The target was a viral Holliday junction resolvase, RuvC.

Target sequence: MKLISVDQSTSHCAVIFWQDDKPVDKKLIRTGSTHSKTKSKNVNYFPIITQQIDFVCDKLCEYVEEFQPEYFVLESPAMGAFGDAKATLLTLFRAINETLVEKTYLTKYQISSYTPTSVKAFARDYLPEEERLVNNKKRKMEKKDMVRACELTEYGFLEGLTLTTGKADYADAYFIGLKFIKDKQ

Starting binder: MKVSEYSLEEQHELLKEASRIAKEYNYKEGNMYFVEFKGEEYLAIILKGELYMIEDPKVSELLNQ

Here is the predicted structure of the unmutated complex.
């Protein structure tokens, strides 16, 4: 099975390419505002957020056409209530889904997503058993815990990365993809 | 068209279609996915073993726990 899993963000969009239950490549899509005081050569800058979203969607379509995945999985917006949606995150989520269906061979039934809570709960089981509980309650998974779970599960995958080069974003995208693979089994 | 604008019978039919799709594509806990119904596109989600349309007020309650 060929799969793309994504932890989407306008600025740090982590993409993992999977073949036969194994990550075979990863890419980080970086965008920023042309009004940013500090610029980096690995970041694509735009005057408005809509152009950042369009760029992310265009890159994801390129990856889909180049890699030819059977499935595409991403993260549901981390919204406390869908009646209180954060406009940028919901806009990005909908733009990705709509663009992939419009511009690639993927159908709406080949694209799905997971809530952040479900991905964190899944990843917790990849920590050593003694670390899964804190004060007899399920550990509240944070960025550092997601990274540790990923390092223990996929040796070397995050090697050499920092937070600014996407370490935590790749860890989240990894468990989004791994959960999809396990749920399909 | 919003799910709340359908009759209760139509809302039940939509949930049945969402359930059929979840079984066909093997969607599980935490999945959010598209459902086509009467020419419109809707989002369904699986939380705590139950299926909801995304605009259901219970979804925000469950996500905030």
């Amino acid at each position: 099975m060929k799969l793309i899993s994504v932890d989407q963000s306008t600025s740090h969009c982590a993409v993992i390419f999977w073949q036969d239950d194994k990550p075979v490549d990863k890419k980080l899509i970086r965008t920023g505002s042309t009004h940013s005081k500090t610029k980096s050569k690995n970041v694509n800058y735009f005057p408005i957020i809509t152009q950042q979203i369009d760029f992310v969607c265009d890159k994801l379509c390129e990856y889909v056409e180049e890699f030819q995945p059977e499935y595409f999985v991403l993260e549901s917006p981390a919204m406390g209530a869908f009646g209180d949606a954060k406009a940028t995150l919901l806009t990005l989520f909908r733009a990705i889904n709509e663009t992939l269906v419009e511009k690639t061979y993927l159908t709406k039934y080949q694209i799905s997503s997971y809530t952040p809570t479900s991905v964190k709960a899944f990843a917790r089981d990849y920590l050593p058993e003694e670390e899964r509980l804190v004060n007899n309650k399920k550990r509240k998974m944070e960025k550092k815990d997601m990274v540790r779970a990923c390092e223990l599960t996929e040796y070397g995958f995050l090697e050499g990365l920092t937070l600014t080069t996407g370490k935590a974003d790749y860890a989240d995208a990894y468990f989004i993809g791994l959960k999809f693979i396990k749920d399909k089994q | 068209m919003k799910v709340s604008e359908y009759s209760l019978e139509e809302q039940h039919e939509l949930l049945k279609e969402a359930s059929r799709i979840a079984k066909e594509y093997n969607y599980k806990e935490g999945n959010m996915y598209f459902v086509e119904f009467k020419g419109e596109e809707y989002l369904a989600i699986i939380l705590k073993g139950e299926l909801y349309m995304i605009e259901d007020p219970k979804v925000s309650e469950l996500l905030n726990q």

Every structure and every verdict on binding came from prediction, not measurement.

## Trial 1: Asn26 and Glu29

A binder loop received proline in place of Asn26 and glycine in place of Glu29. Their contacts were unknown, since the starting design had no reliable pose. The swaps impaired predicted binding. The variant also lacked a pose, so no contacts explained this, and the start remained the template, the best design so far.

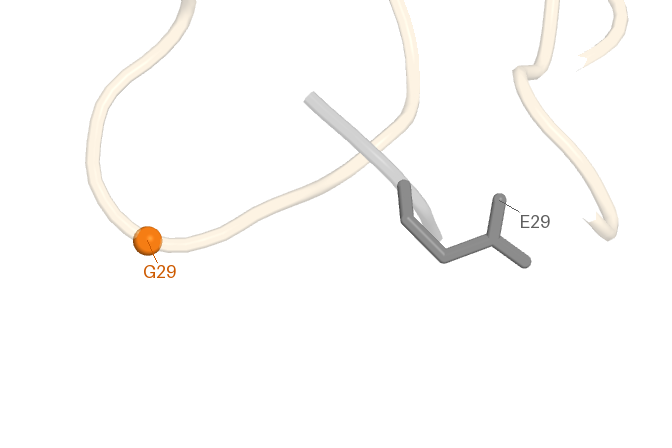
Glycine (orange) in place of Glu29 (gray), with the old binder laid onto the new pose and no target residue (otherwise blue) near enough to draw. Throughout, dashed lines are the polar contacts of just the one model drawn; the text follows the consensus of the predictions, so the two can differ.

## Trial 2: Phe34 and Leu63

Tryptophan went in place of Phe34 on the first strand, and methionine in place of Leu63 on the second helix. The model said these swaps strengthened the interface, and the variant became the template. A pose emerged in which Trp34 lay against target Asn97 and Lys108, hydrogen-bonding to the former, while Met63 met target Met79. The indole NH, which phenylalanine lacks, may have helped, but neither swap was tested alone.

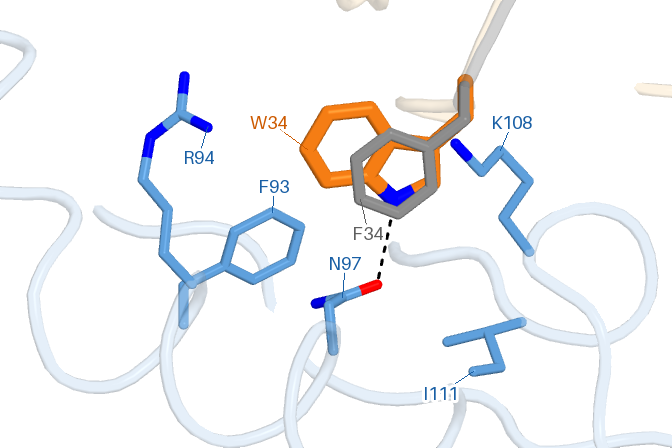
Tryptophan in place of Phe34, near target Phe93, Asn97 and Lys108.

## Trial 3: Glu41

The second strand received tryptophan in place of Glu41, which had formed a salt bridge with target Lys108. In this binder, the swap greatly boosted predicted binding and was kept. Trp41 rested against target Lys108 and Tyr109, suggesting that a broad ring covering both was worth more than the charge pair.

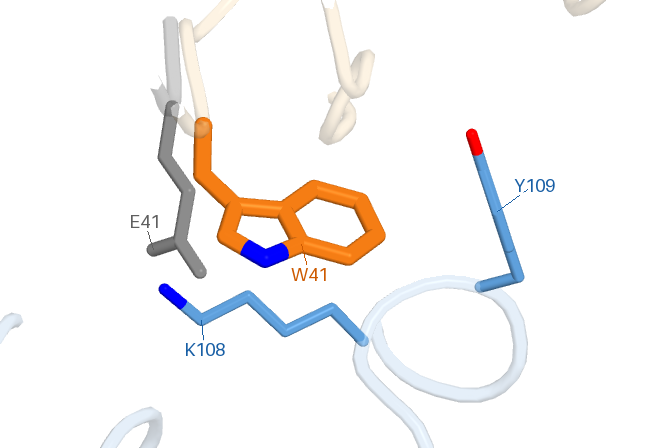
Tryptophan in place of Glu41, beside target Lys108 and Tyr109.

## Trial 4: Tyr25 and Ile54

Phenylalanine went in place of Tyr25 on the first helix, and alanine in place of Ile54 in a loop. Tyr25 had touched target Tyr109, and Ile54 target Met79 and Phe82. The pair merited attention because it greatly improved predicted binding, and both swaps entered the template.

Phe25 kept Tyr109 and a backbone hydrogen bond to target Lys184, and added target Tyr71. Ala54 retained only Met79, which binder Met32 now reached too, while binder Met63 lost target Thr115. Better aromatic packing or extra room around Met79 could have been responsible.

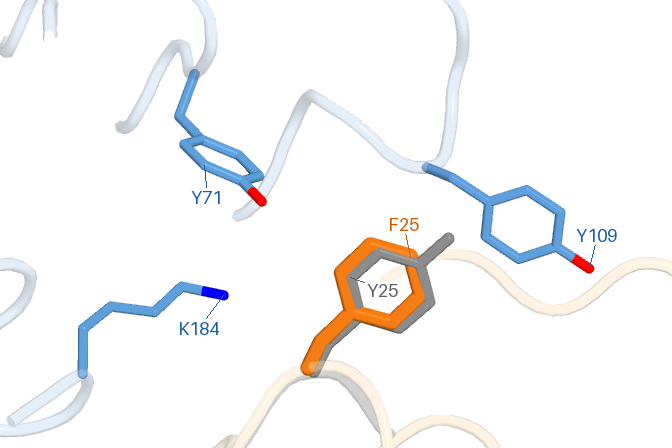
Phenylalanine in place of Tyr25, with target Tyr71, Tyr109 and Lys184.

## Trial 5: Tyr27 and Trp34

This trial put glutamate in place of Tyr27, a loop residue touching target Ser112, and aspartate in place of Trp34, the partner of target Asn97 and Lys108. The model said the interface weakened sharply. No reliable pose remained, perhaps because small acids could not replace the packing of two aromatic residues.

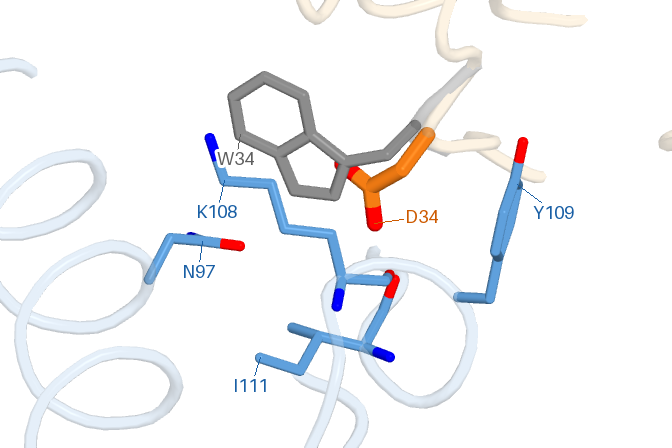
Aspartate in place of Trp34, laid onto the earlier pose near target Asn97, Lys108 and Tyr109.

## Trial 6: Trp34

The only swap was leucine in place of Trp34, facing target Asn97 and Lys108. In this binder, it greatly reduced predicted binding, and the pose became uncertain. Hydrophobicity alone was apparently insufficient, as leucine offered neither the flat ring nor its hydrogen-bond donor.

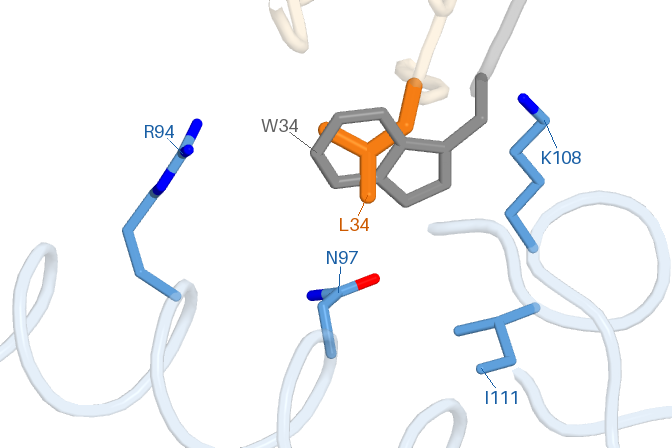
Leucine in place of Trp34, near target Arg94, Asn97 and Lys108.

## Trial 7: Tyr27 and Trp34 again

Glutamine went in place of Tyr27, beside target Ser112, and glutamate in place of Trp34, beside target Asn97 and Lys108. The pair was notable for severely impairing predicted binding. The binder could not be placed confidently, so any attraction between glutamate and the lysine presumably fell short of replacing the rings.

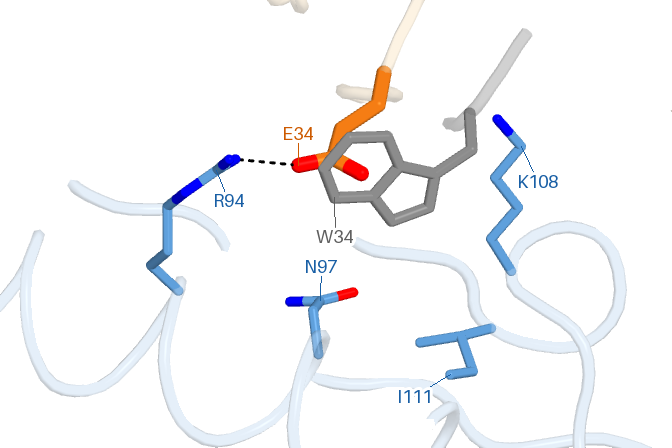
Glutamate in place of Trp34, near target Arg94, Asn97 and Lys108.

## Trial 8: Val59

The second helix received lysine in place of Val59, which had leaned on target Met79. According to the model, this weakened the interface greatly and left no dependable pose. A long, charged side chain probably suited the nonpolar methionine poorly.

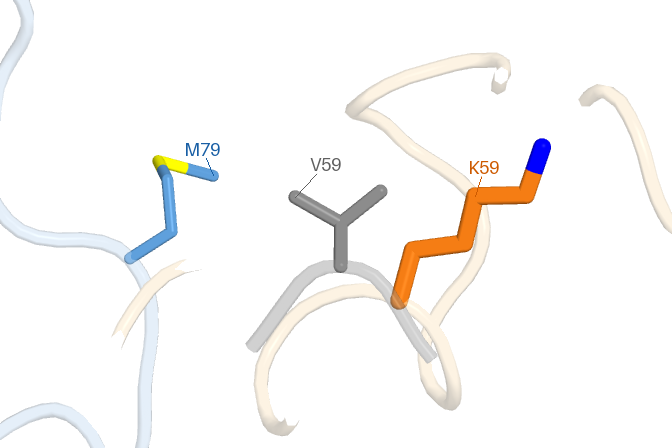
Lysine in place of Val59, beside target Met79.

## Trial 9: Trp41 and Ser60

Phenylalanine went in place of Trp41, which covered target Lys108 and Tyr109, and tyrosine in place of Ser60, a second-helix residue hydrogen-bonded to the backbone of target Met79. In this binder, the pair reduced predicted binding. Phe41 kept both partners, while Tyr60 traded the hydrogen bond for packing against target Met79, Gly80 and Ala81. The smaller ring at 41 or the missing bond may have been the cost.

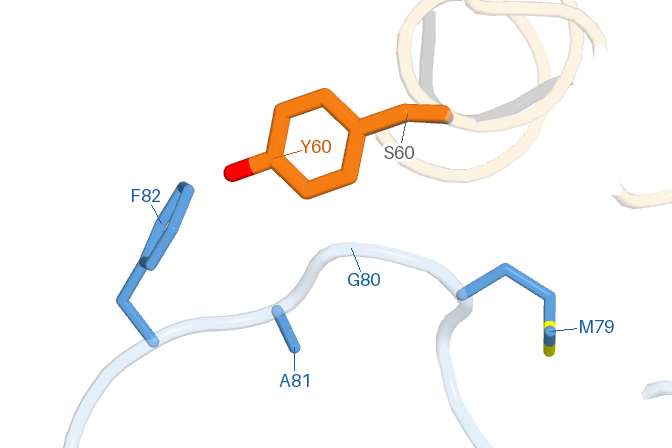
Tyrosine in place of Ser60, along target Met79, Gly80, Ala81 and Phe82.

## Trial 10: Met32 and Glu36

The first strand received phenylalanine in place of Met32 and methionine in place of Glu36. Met32 had nestled among target Ser76, Met79 and Phe93, and the Glu36 backbone had hydrogen-bonded to target Tyr109. The swaps were instructive because they badly impaired predicted binding.

Phe32 kept Ser76 and its backbone pairing with target Ser113, but exchanged Met79 and Phe93 for target Phe82 and Thr115. Met36 only grazed Tyr109, and binder Asn26 lost its bond to target Asp183. New contacts from binder Tyr27, Asn31 and Met63 did not compensate, suggesting a shift into a poorer fit.

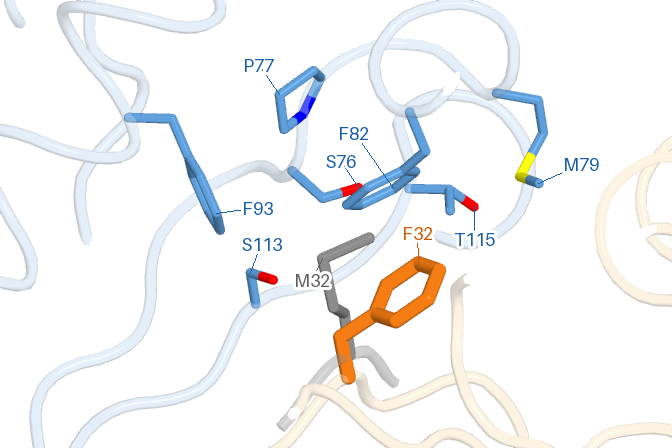
Phenylalanine in place of Met32, among target Ser76, Met79, Phe82 and Phe93.

## Trial 11: Ile21 and Leu43

Glutamate went in place of Ile21, which touched target Tyr109 from the first helix, and tyrosine in place of Leu43, which just brushed target Phe93 from the second strand. The model said the interface became much weaker. With no trustworthy pose, both the new charge and the added bulk remained possible causes.

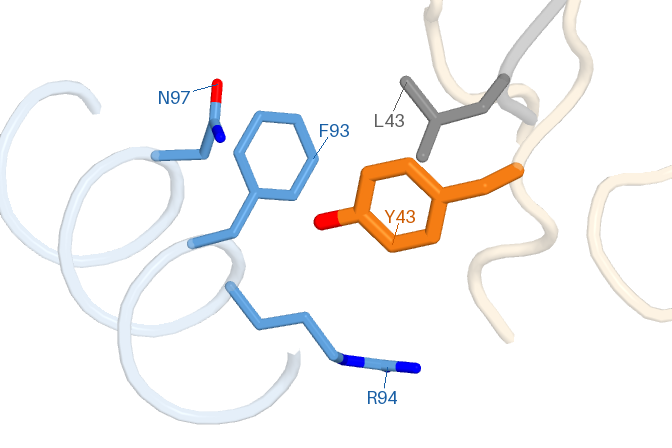
Tyrosine in place of Leu43, near target Phe93, Arg94 and Asn97.

## Trial 12: Met32 and Ser60

Serine went in place of Met32, amid target Ser76, Met79 and Phe93, and methionine in place of Ser60, which bonded to the Met79 backbone. In this binder, the swaps reduced predicted binding.

Ser32 kept the backbone pairing and hydrogen-bonded to Ser76 but gave up the nonpolar packing, while Met60 exchanged its bond for contact with target Gly80. Binder Leu43 settled against Phe93, and binder Glu29 lost a backbone bond to target Lys179. The new contacts apparently counted for less than the old.

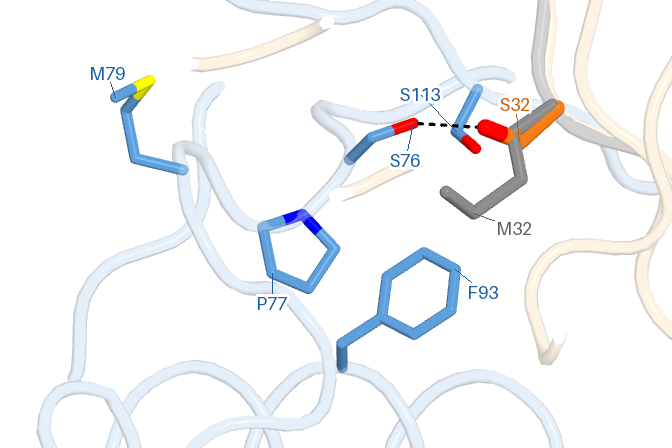
Serine in place of Met32, among target Ser76, Met79, Phe93 and Ser113.

## Trial 13: Ile21 and Trp34

This trial put glutamine in place of Ile21, against target Tyr109, and phenylalanine in place of Trp34, against target Asn97 and Lys108. The pair deserved note because it greatly impaired predicted binding. No clear pose survived. Losing the indole was a plausible cause, though so was the polar residue at 21.

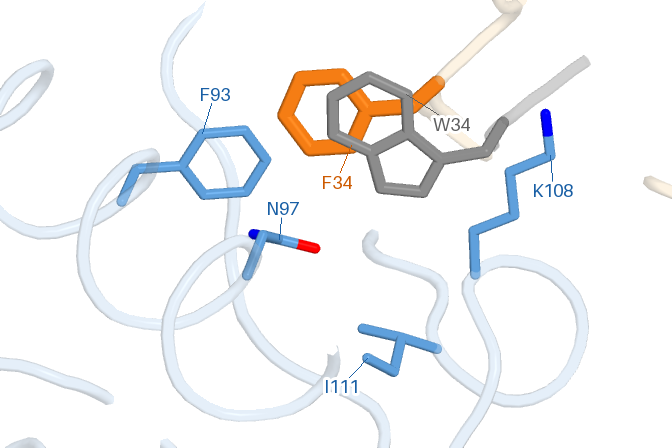
Phenylalanine in place of Trp34, near target Phe93, Asn97 and Lys108.

## Trial 14: Tyr27

The binder received phenylalanine in place of Tyr27, the loop residue resting on target Ser112. The model said that removing this one hydroxyl weakened the interface severely, leaving the pose unresolved. The contacts did not explain why, since the template showed no hydrogen bond from Tyr27 to the target.

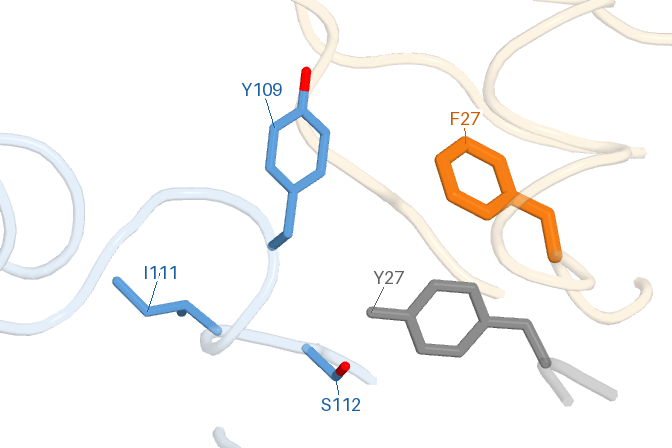
Phenylalanine in place of Tyr27, with target Tyr109, Ile111 and Ser112.

## Trial 15: Trp34 and Met63

Threonine went in place of Trp34, next to target Asn97 and Lys108, and leucine in place of Met63, next to target Met79. In this binder, the pair sharply reduced predicted binding and gave no reliable pose. Threonine was probably too small to stand in for tryptophan, although Leu63 may have contributed.

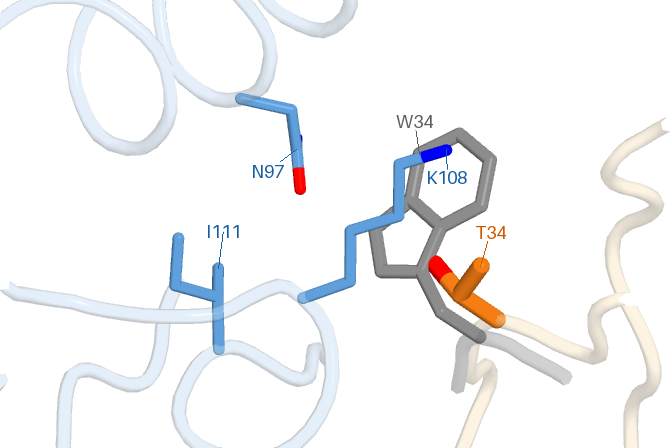
Threonine in place of Trp34, near target Asn97, Lys108 and Ile111.

## Trial 16: Ile21 and Trp41

Valine went in place of Ile21 and arginine in place of Trp41. Both old residues had touched target Tyr109, and Trp41 also target Lys108. The swaps were worth noting because they heavily impaired predicted binding. The pose became uncertain, possibly because packing around Tyr109 thinned or arginine repelled Lys108.

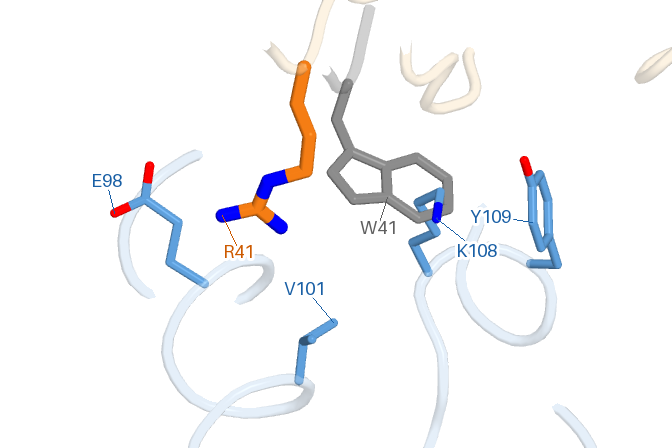
Arginine in place of Trp41, near target Glu98, Val101, Lys108 and Tyr109.

## What the predictions favored

The best design came from trial 4 and carried five swaps: Phe25, Trp34, Trp41, Ala54 and Met63. Its predicted binding was far better than the start's, with a confidently modelled interface.

Final binder: MKVSEYSLEEQHELLKEASRIAKEFNYKEGNMYWVEFKGEWYLAIILKGELYMAEDPKVSELMNQ

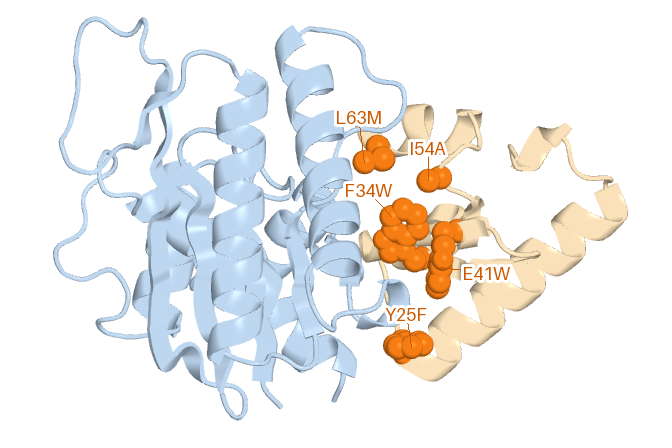
The final complex, with the target pale blue, the binder pale orange and the changed side chains as orange spheres.

The predictions favored two binder tryptophans: one at 34, packing against target Asn97 and Lys108 and hydrogen-bonding to Asn97, and one at 41, covering target Lys108 and Tyr109. Nonpolar binder Ile21 and Phe25 also met Tyr109, and position 27 preferred tyrosine to phenylalanine. Binder Gly30 and Met32 paired backbone to backbone with target Thr115 and Ser113. Around target Met79, the favored binder offered nonpolar Met32, Ala54, Val59 and Met63, plus a hydrogen bond from Ser60.

The clearest swaps to avoid were leucine at 34, lysine at 59 and phenylalanine at 27, each tested alone. Other replacements of Trp34, and changes to Ile21, Met32, Trp41 or Ser60, also lowered predicted binding, but only in paired swaps that left their individual costs uncertain.